# Reading side chains at a minibinder interface

The target is an iron-sulfur cluster assembly accessory protein from Cytophagales.

Target sequence: MFENLHPVTISARAAEEIQKTMKTKNIPAGYGLRVGVKGGGCGGVSLLIGFDKPKNSDLIYTISDIPVLVDKKHTLYVMGKEVDYYEGEDANGFVFVEPINQIPKEPV

Starting binder sequence: GILFYPVDVKFESNGKKREVDFIIVYEYDDDDDDDDDKFYVEPPKPYPRDENGNKILSEEEIKQVLNIVKKFFEANGLKFTKKVEEAIKKFLSQ

Modelled complex:
Amino acid sequence: MFENLHPVTISARAAEEIQKTMKTKNIPAGYGLRVGVKGGGCGGVSLLIGFDKPKNSDLIYTISDIPVLVDKKHTLYVMGKEVDYYEGEDANGFVFVEPINQIPKEPV
Amino acid sequence: GILFYPVDVKFESNGKKREVDFIIVYEYDDDDDDDDDKFYVEPPKPYPRDENGNKILSEEEIKQVLNIVKKFFEANGLKFTKKVEEAIKKFLSQ
């Protein structure tokens, strides 16, 4: 049942950039897109996004041929987030966005 | 674990548009605190220089790049620590 749970989605724009990045940058083979949290332990956590290798504790699933890696202990923190690629006048990079409001939010 | 975050920075200096891209590498253990985390920038070689051996970016341009990344991280819920700042600065200053 929960093997079909996808805590995190990827926009079409981000999927294109992820595939391009994995092809053209020095991202090691076998890596996927990690979505999770990191923090100081005392009441503060930050979202974490990047390319990383799978771990035994990961929930792993595929979107647009991209392996998505979510450590099972992080799933509630990242539930309902979407990975997008921001292309602005001063910076481009992978970011988290909330889905369009016509889709119910699932709080972390 | 070792995590790779690519970022592309665009800015304007002396009437010219400039662009710098790099990969922030985040070496971490599997606990969820950040006191032992290490940051550096790929590639691990000196930042390229112009044909005369001068740095491509001035000190002021490096400050501009750092400020852009800081604002971008903070606007998007990503933590811009002093360790991240120092890793980027070290890379751009080589």

All structures and effects described here come from computation, not from experiment.

## The binder's first and second strands

For the binder carrying I2T and Y26Q, predicted association with the target is favored over the starting design. Binder Thr2 only grazes target Tyr31, Phe51 and Asp52, as isoleucine does. On the binder's second strand, Gln26 gives up most of the tyrosine's packing against target Lys38 and Leu48, so the contacts do not explain the gain. Both substitutions carry forward into the baseline, the best design so far.

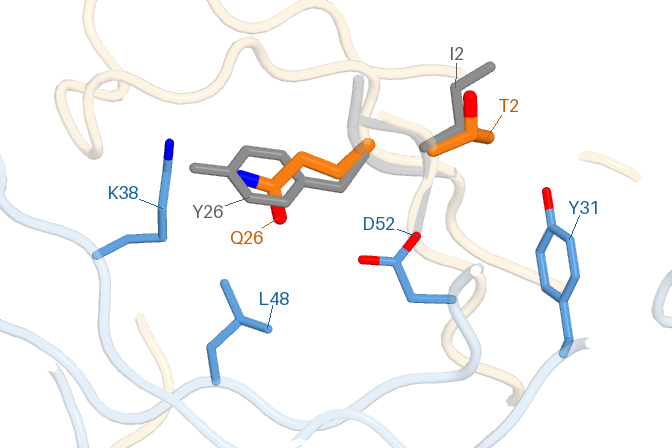
I2T and Y26Q, with old side chains in gray, new ones in orange, and target Tyr31, Lys38, Leu48 and Asp52 in blue. These views use one predicted model apiece and draw its polar contacts as dashes; the text follows the consensus of the predictions, so the two can differ.

L3M and I23R together likely make a far poorer binder than the baseline. Binder Leu3 ordinarily rests against target Arg34, Leu48, Ile49, Gly50 and Asp52, and binder Ile23 against target Lys25. Arginine might repel that lysine, but the variant cannot be placed reliably on the target, leaving this a guess.

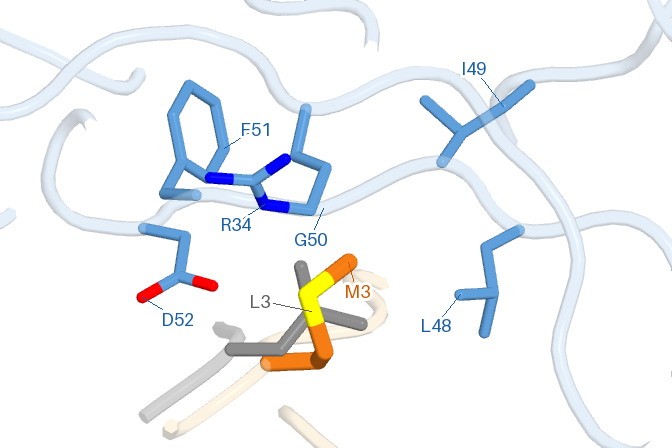
L3M among target Arg34, Leu48, Ile49, Gly50 and Asp52.

With L3G and D37A, modelled association seems to deteriorate sharply. Glycine removes the packing side chain at binder position 3, while alanine removes the charge that pairs binder loop residue Asp37 with target Lys38. Either loss could matter, and no trustworthy bound structure emerges to inspect.

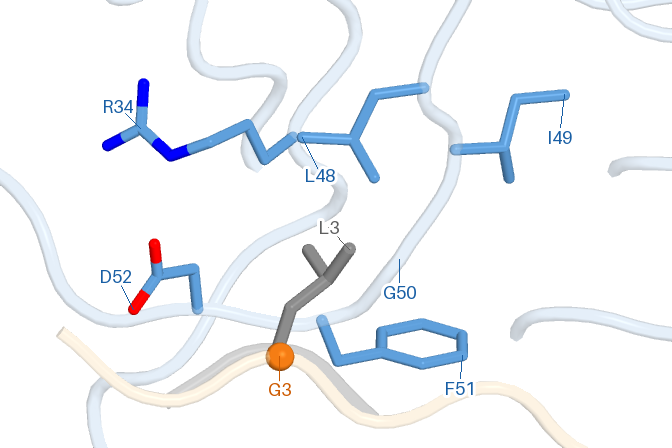
L3G among target Arg34, Leu48, Ile49, Gly50 and Asp52.

Against the baseline, the combination of F4W, D8E, D32E and F72V likely loses heavily on predicted binding. In the binder's first helix, Val72 no longer reaches the patch that phenylalanine covers: target Tyr86, Ala91, Gly93 and Val95. Binder Glu8 gains a hydrogen bond to target Tyr85 but approaches the like charge of target Glu17, and binder Glu32 loses the salt bridge to target Lys73. Binder Trp4 shifts its packing from target Tyr31 to Phe51. The blame could be shared.

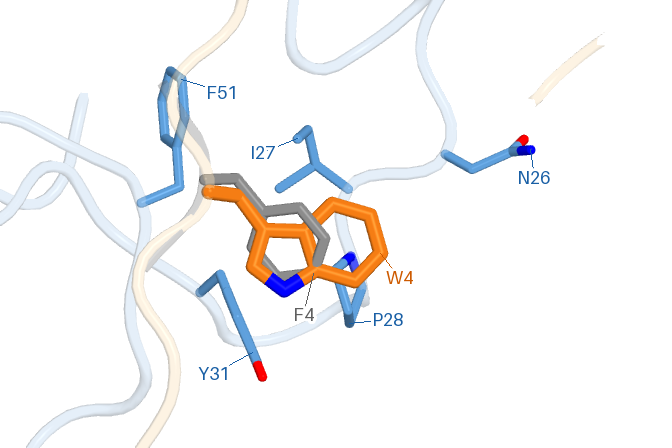
F4W beside target Ile27, Pro28, Tyr31 and Phe51.

Built from the baseline, the variant with T2R, P6M, V7N and L78V is predicted to be much the weaker binder. Of the binder residues replaced, only Pro6 packs closely, against target Lys25, Phe51 and Phe94. Losing its rigid ring could disturb the first strand, as could replacing strand-friendly valine with asparagine, but the modelled complex is too uncertain to tell.

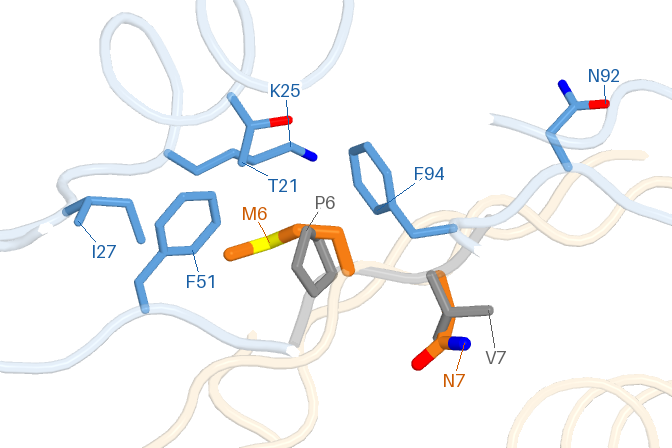
P6M and V7N near target Lys25, Phe51, Asn92 and Phe94.

The binder is altered by Y5I and Q26Y, and its computed grip loosens greatly. Binder Tyr5 lies against target Ile49 and Phe94 and hydrogen-bonds to the latter's backbone; isoleucine, lacking both ring and hydroxyl, only brushes target Ile49. Binder Tyr26 recovers its original packing, while binder Leu3, Lys10 and Asp32 lose contacts. The cost cannot be assigned to either substitution alone.

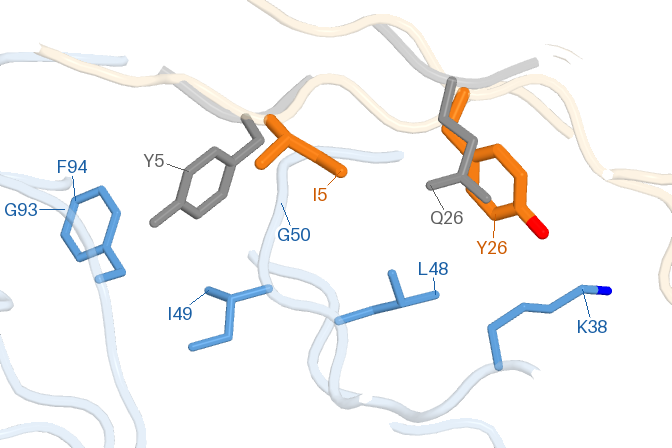
Y5I and Q26Y with target Lys38, Leu48, Ile49 and Phe94.

For the binder carrying D8G and K10I, predicted association is on par with the baseline, which stays in place. Binder positions 8 and 10 keep their backbone hydrogen bonds to target Asn92 and Asp90, respectively. Binder Ile10 trades the lysine's other hydrogen bonds for packing on target Glu89 and Asp90, and binder Asp21 loses its salt bridge to target Lys25. Backbone pairing may be what makes this stretch tolerant.

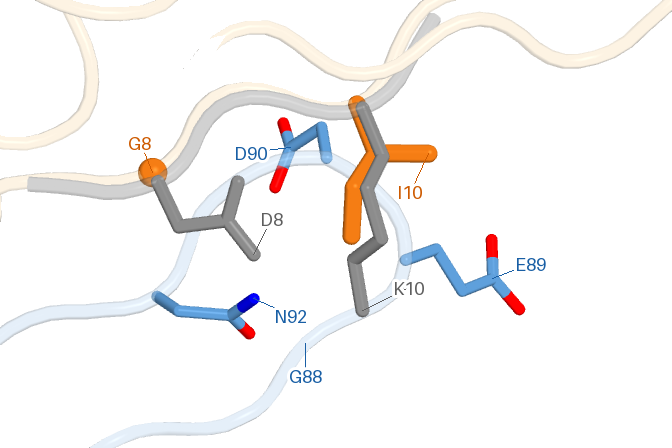
K10I and D8G along target Gly88, Glu89, Asp90 and Asn92.

F4M, Y5Q, Q26N and Y28W yield what is predicted to be a far poorer binder than the baseline. Binder Met4 loses target Tyr31, binder Gln5 loses target Phe94, and binder Trp28 gives up the tyrosine's hydrogen bond and packing with target Asp52. Binder Asn26 remains peripheral. Contact thins along both strands at once, which plausibly accounts for the drop.

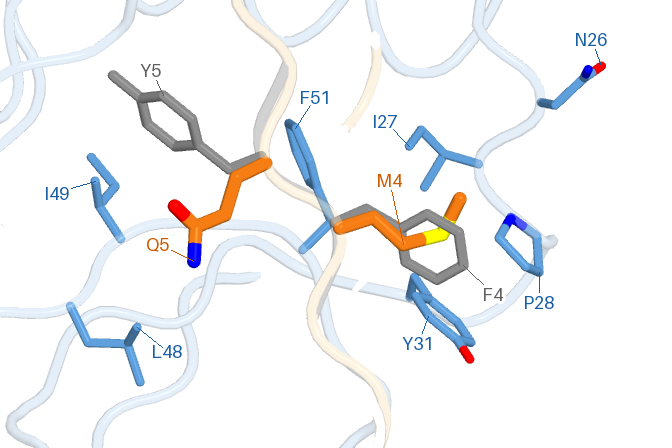
F4M and Y5Q near target Ile27, Pro28, Tyr31 and Ile49.

## The helix and loops around the strands

With L3V and K79G, modelled association seems to hold, and the baseline is unchanged. The shorter binder Val3 packs only against target Gly50 and Asp52, and binder Gly79 largely lets go of target Ser46. Meanwhile, binder Gly77 gains a backbone hydrogen bond to target Leu47, and binder Leu78 settles against the same residue, perhaps offsetting the losses.

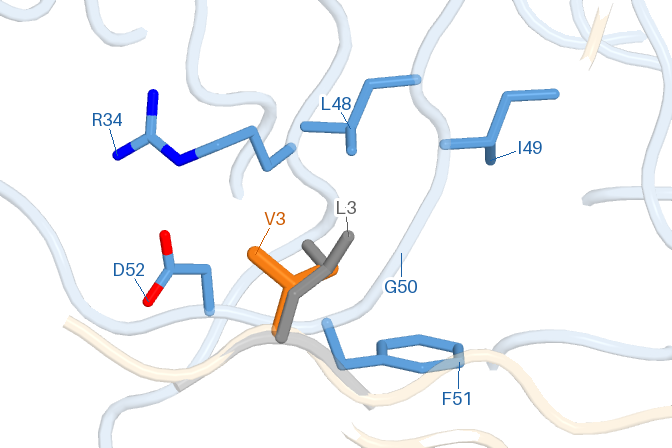
L3V among target Arg34, Leu48, Ile49, Gly50 and Asp52.

Against the baseline, the set I23E, D30E, F72Y and L78K is expected to lose on binding by a wide margin. Binder Tyr72 hydrogen-bonds to the backbone of target Phe94 but leaves target Tyr86 and Ala91, and binder Tyr5 stops packing on target Phe94. The added hydroxyl may unsettle this patch, although its effect is not isolated. Binder Glu23 also draws away from target Lys25, while binder Glu30 meets target Lys55 and binder Lys78 makes only glancing contact.

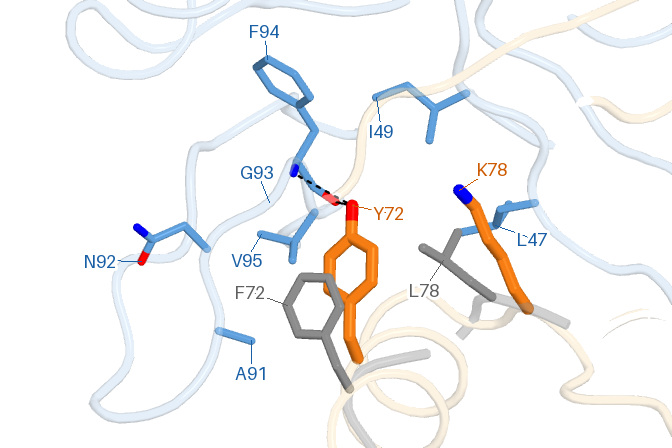
F72Y and L78K with target Leu47, Ala91, Gly93, Phe94 and Val95.

The D35E and K79H variant is predicted to be neither stronger nor weaker than the baseline, and it is not kept. Binder loop position 35 has no lasting target contact with either acid, and binder His79 leans on target Ser46 as lysine does. Similar contacts fit the similar outcome.

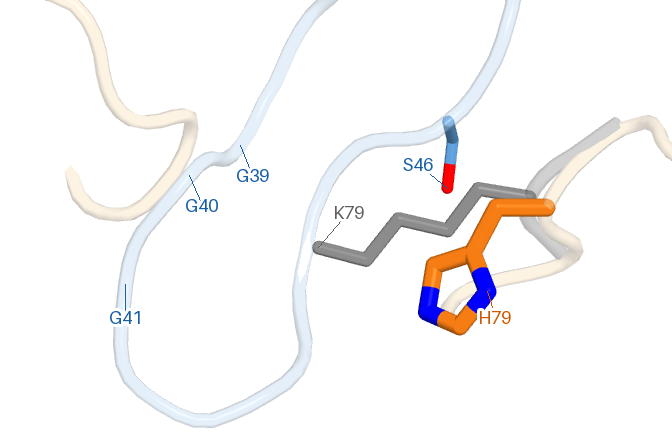
K79H near target Gly39, Gly40, Gly41 and Ser46.

The binder is altered by F4Y and P48D, and its predicted grip tightens. Binder Tyr4 preserves the ring packing against target Ile27, Pro28 and Tyr31, along with the backbone hydrogen bond to target Phe51. Binder loop position 48 has no stable contact before or after, so the contacts leave the gain unexplained. Both substitutions join the baseline.

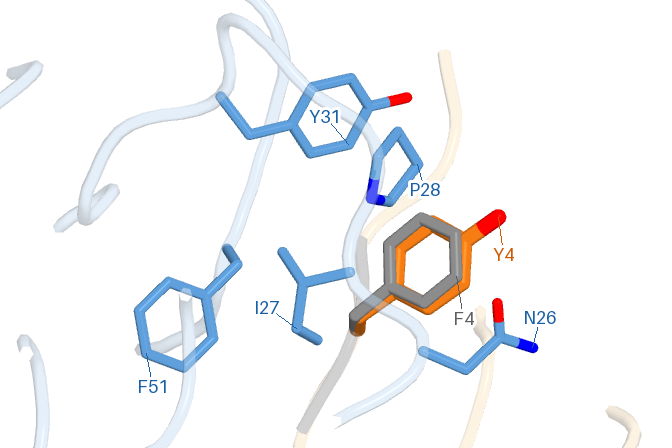
F4Y beside target Ile27, Pro28, Tyr31 and Phe51.

For the binder carrying D8I, E74K, L78M and E86K, computed association is favored over this new baseline. Binder Ile8 retains the backbone hydrogen bond to target Asn92 and now packs against it, and its branched side chain generally suits a strand. Binder Met78 touches the target lightly, while the helical Lys74 and Lys86 make no steady contact. Binder Lys10 gains packing on target Glu89, and binder Gly77 pairs with the backbone of target Leu47. Several changes could contribute, and all four substitutions carry forward.

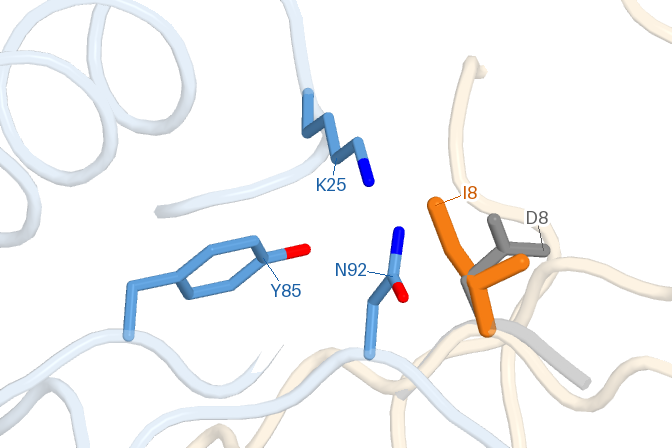
D8I with target Lys25, Tyr85 and Asn92.

## Loop contacts and the strand edge

E60D and G77S likely leave predicted binding on par with the baseline, and neither is kept. Binder Ser77 maintains the backbone hydrogen bond with target Leu47 and adds packing there, suggesting room for a small side chain. Binder position 60, in the first helix, stays out of regular contact.

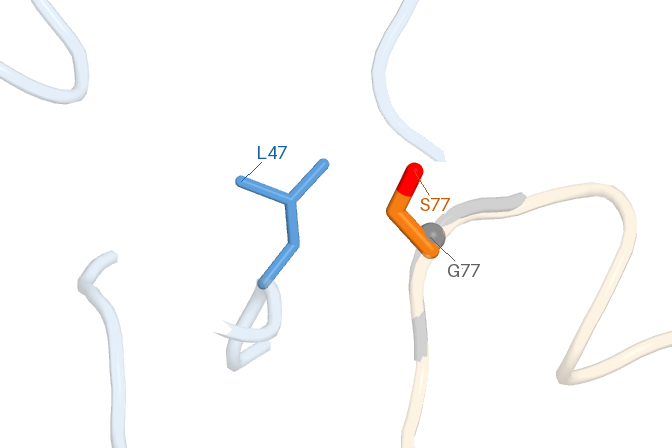
G77S beside target Leu47.

With L3M, D29F, D30T and D34P, modelled association seems to deteriorate. In the binder's acidic loop, Thr30 loses the salt bridge to target Lys55 and the backbone hydrogen bond to target Lys73, while binder Phe29 and Pro34 lose touch with target Lys38. Binder Met3 stops packing on target Ile49, and binder Tyr5 disengages from target Phe94. Reduced charge pairing, a shifted strand or both may be responsible, despite some new contacts along that strand.

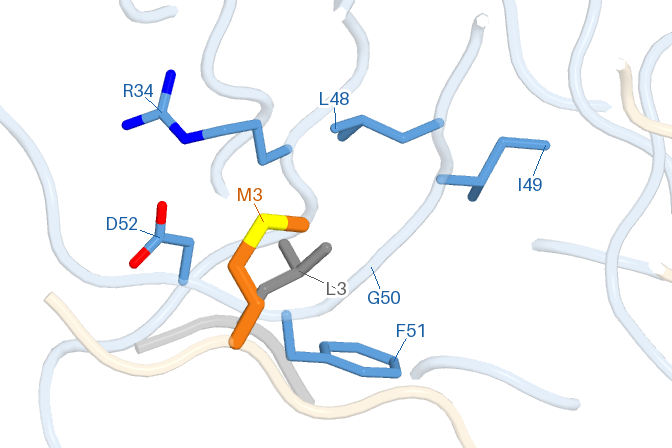
L3M among target Arg34, Leu48, Ile49, Gly50 and Asp52.

Against the baseline, the combination of T2I, Y5I, P44A and I56N likely ties on predicted binding, and it is not adopted. Binder Ile5 again loses target Phe94, but here binder Asn76 gains hydrogen bonds to the backbone of target Phe94 and Phe96, possibly compensating. Binder Ala44 keeps the proline's packing on target Lys25 and backbone pairing with target Asn26, and contacts at binder positions 2 and 56 are unchanged. The cost of losing binder Tyr5 thus appears to depend on context.

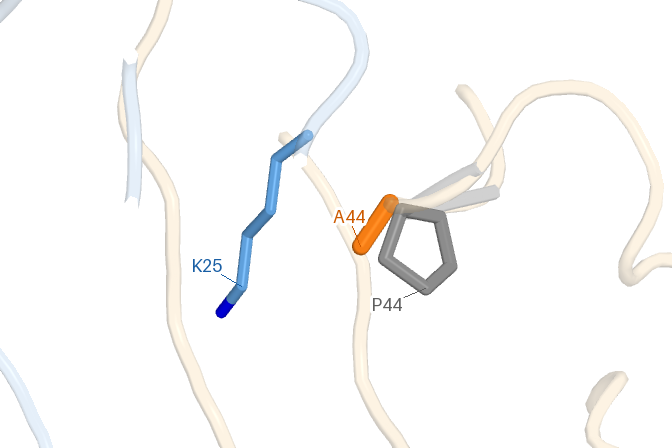
P44A beside target Lys25.

The D29E and K79E variant is expected to bind neither more strongly nor more weakly than the baseline, which stands. Binder Glu29 loses a faint contact with target Lys38, and binder Glu79 merely skims target Lys38 and Ser46. Such light involvement may explain why even a charge reversal is tolerated.

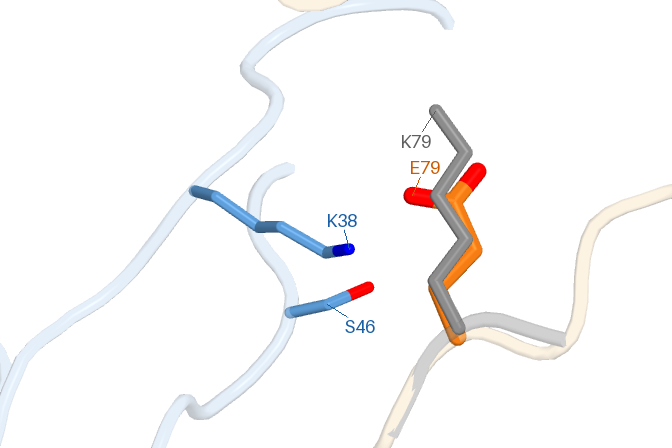
K79E near target Lys38 and Ser46.

## The whole interface

The best design carries I2T, F4Y, D8I, Y26Q, P48D, E74K, L78M and E86K. It is predicted to bind far better than the starting design, and its interface is modelled with confidence.

Final binder sequence: GTLYYPVIVKFESNGKKREVDFIIVQEYDDDDDDDDDKFYVEPPKPYDRDENGNKILSEEEIKQVLNIVKKFFKANGMKFTKKVEKAIKKFLSQ

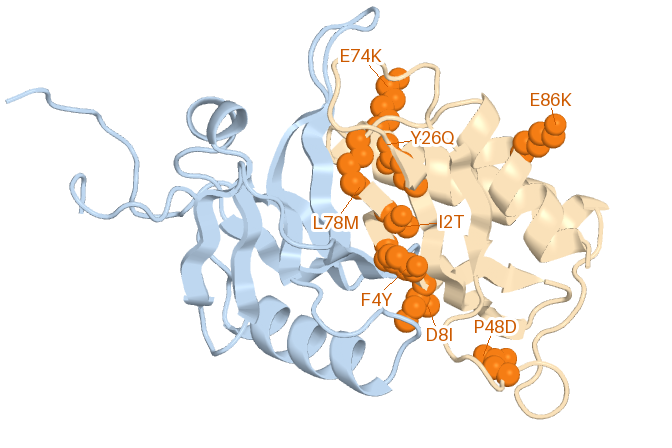
The final complex, with the target in pale blue, the binder in pale orange, and side chains that differ from the start as orange spheres.

The predictions favor a first strand whose backbone pairs with target Phe51, Asn92 and Asp90 through binder positions 4, 8 and 10. Along it, they favor a branched hydrophobic residue at 3, with leucine making broader contact than the tolerated valine, and a tyrosine or phenylalanine ring at 4 against target Ile27, Pro28 and Tyr31. Binder Tyr5 and Pro6 cover target Phe94, although the tyrosine is replaceable in one setting. Isoleucine fits at binder position 8, and glutamine at 26.

Beyond the strands, the predictions favor binder Phe72 on the patch formed by target Tyr86, Ala91, Gly93 and Val95, and binder acids at 30 and 37 facing target Lys55 and Lys38. A small residue at binder position 77 suits backbone pairing with target Leu47, while position 79 accepts varied chemistry.

Because every variant combines substitutions, the warnings are tentative. In the binder, the predictions argue against glycine or methionine at 3, tryptophan or methionine at 4, valine or tyrosine at 72, replacing Pro6, Ile23 or Tyr28, and stripping acids from the loop that faces the target's lysines.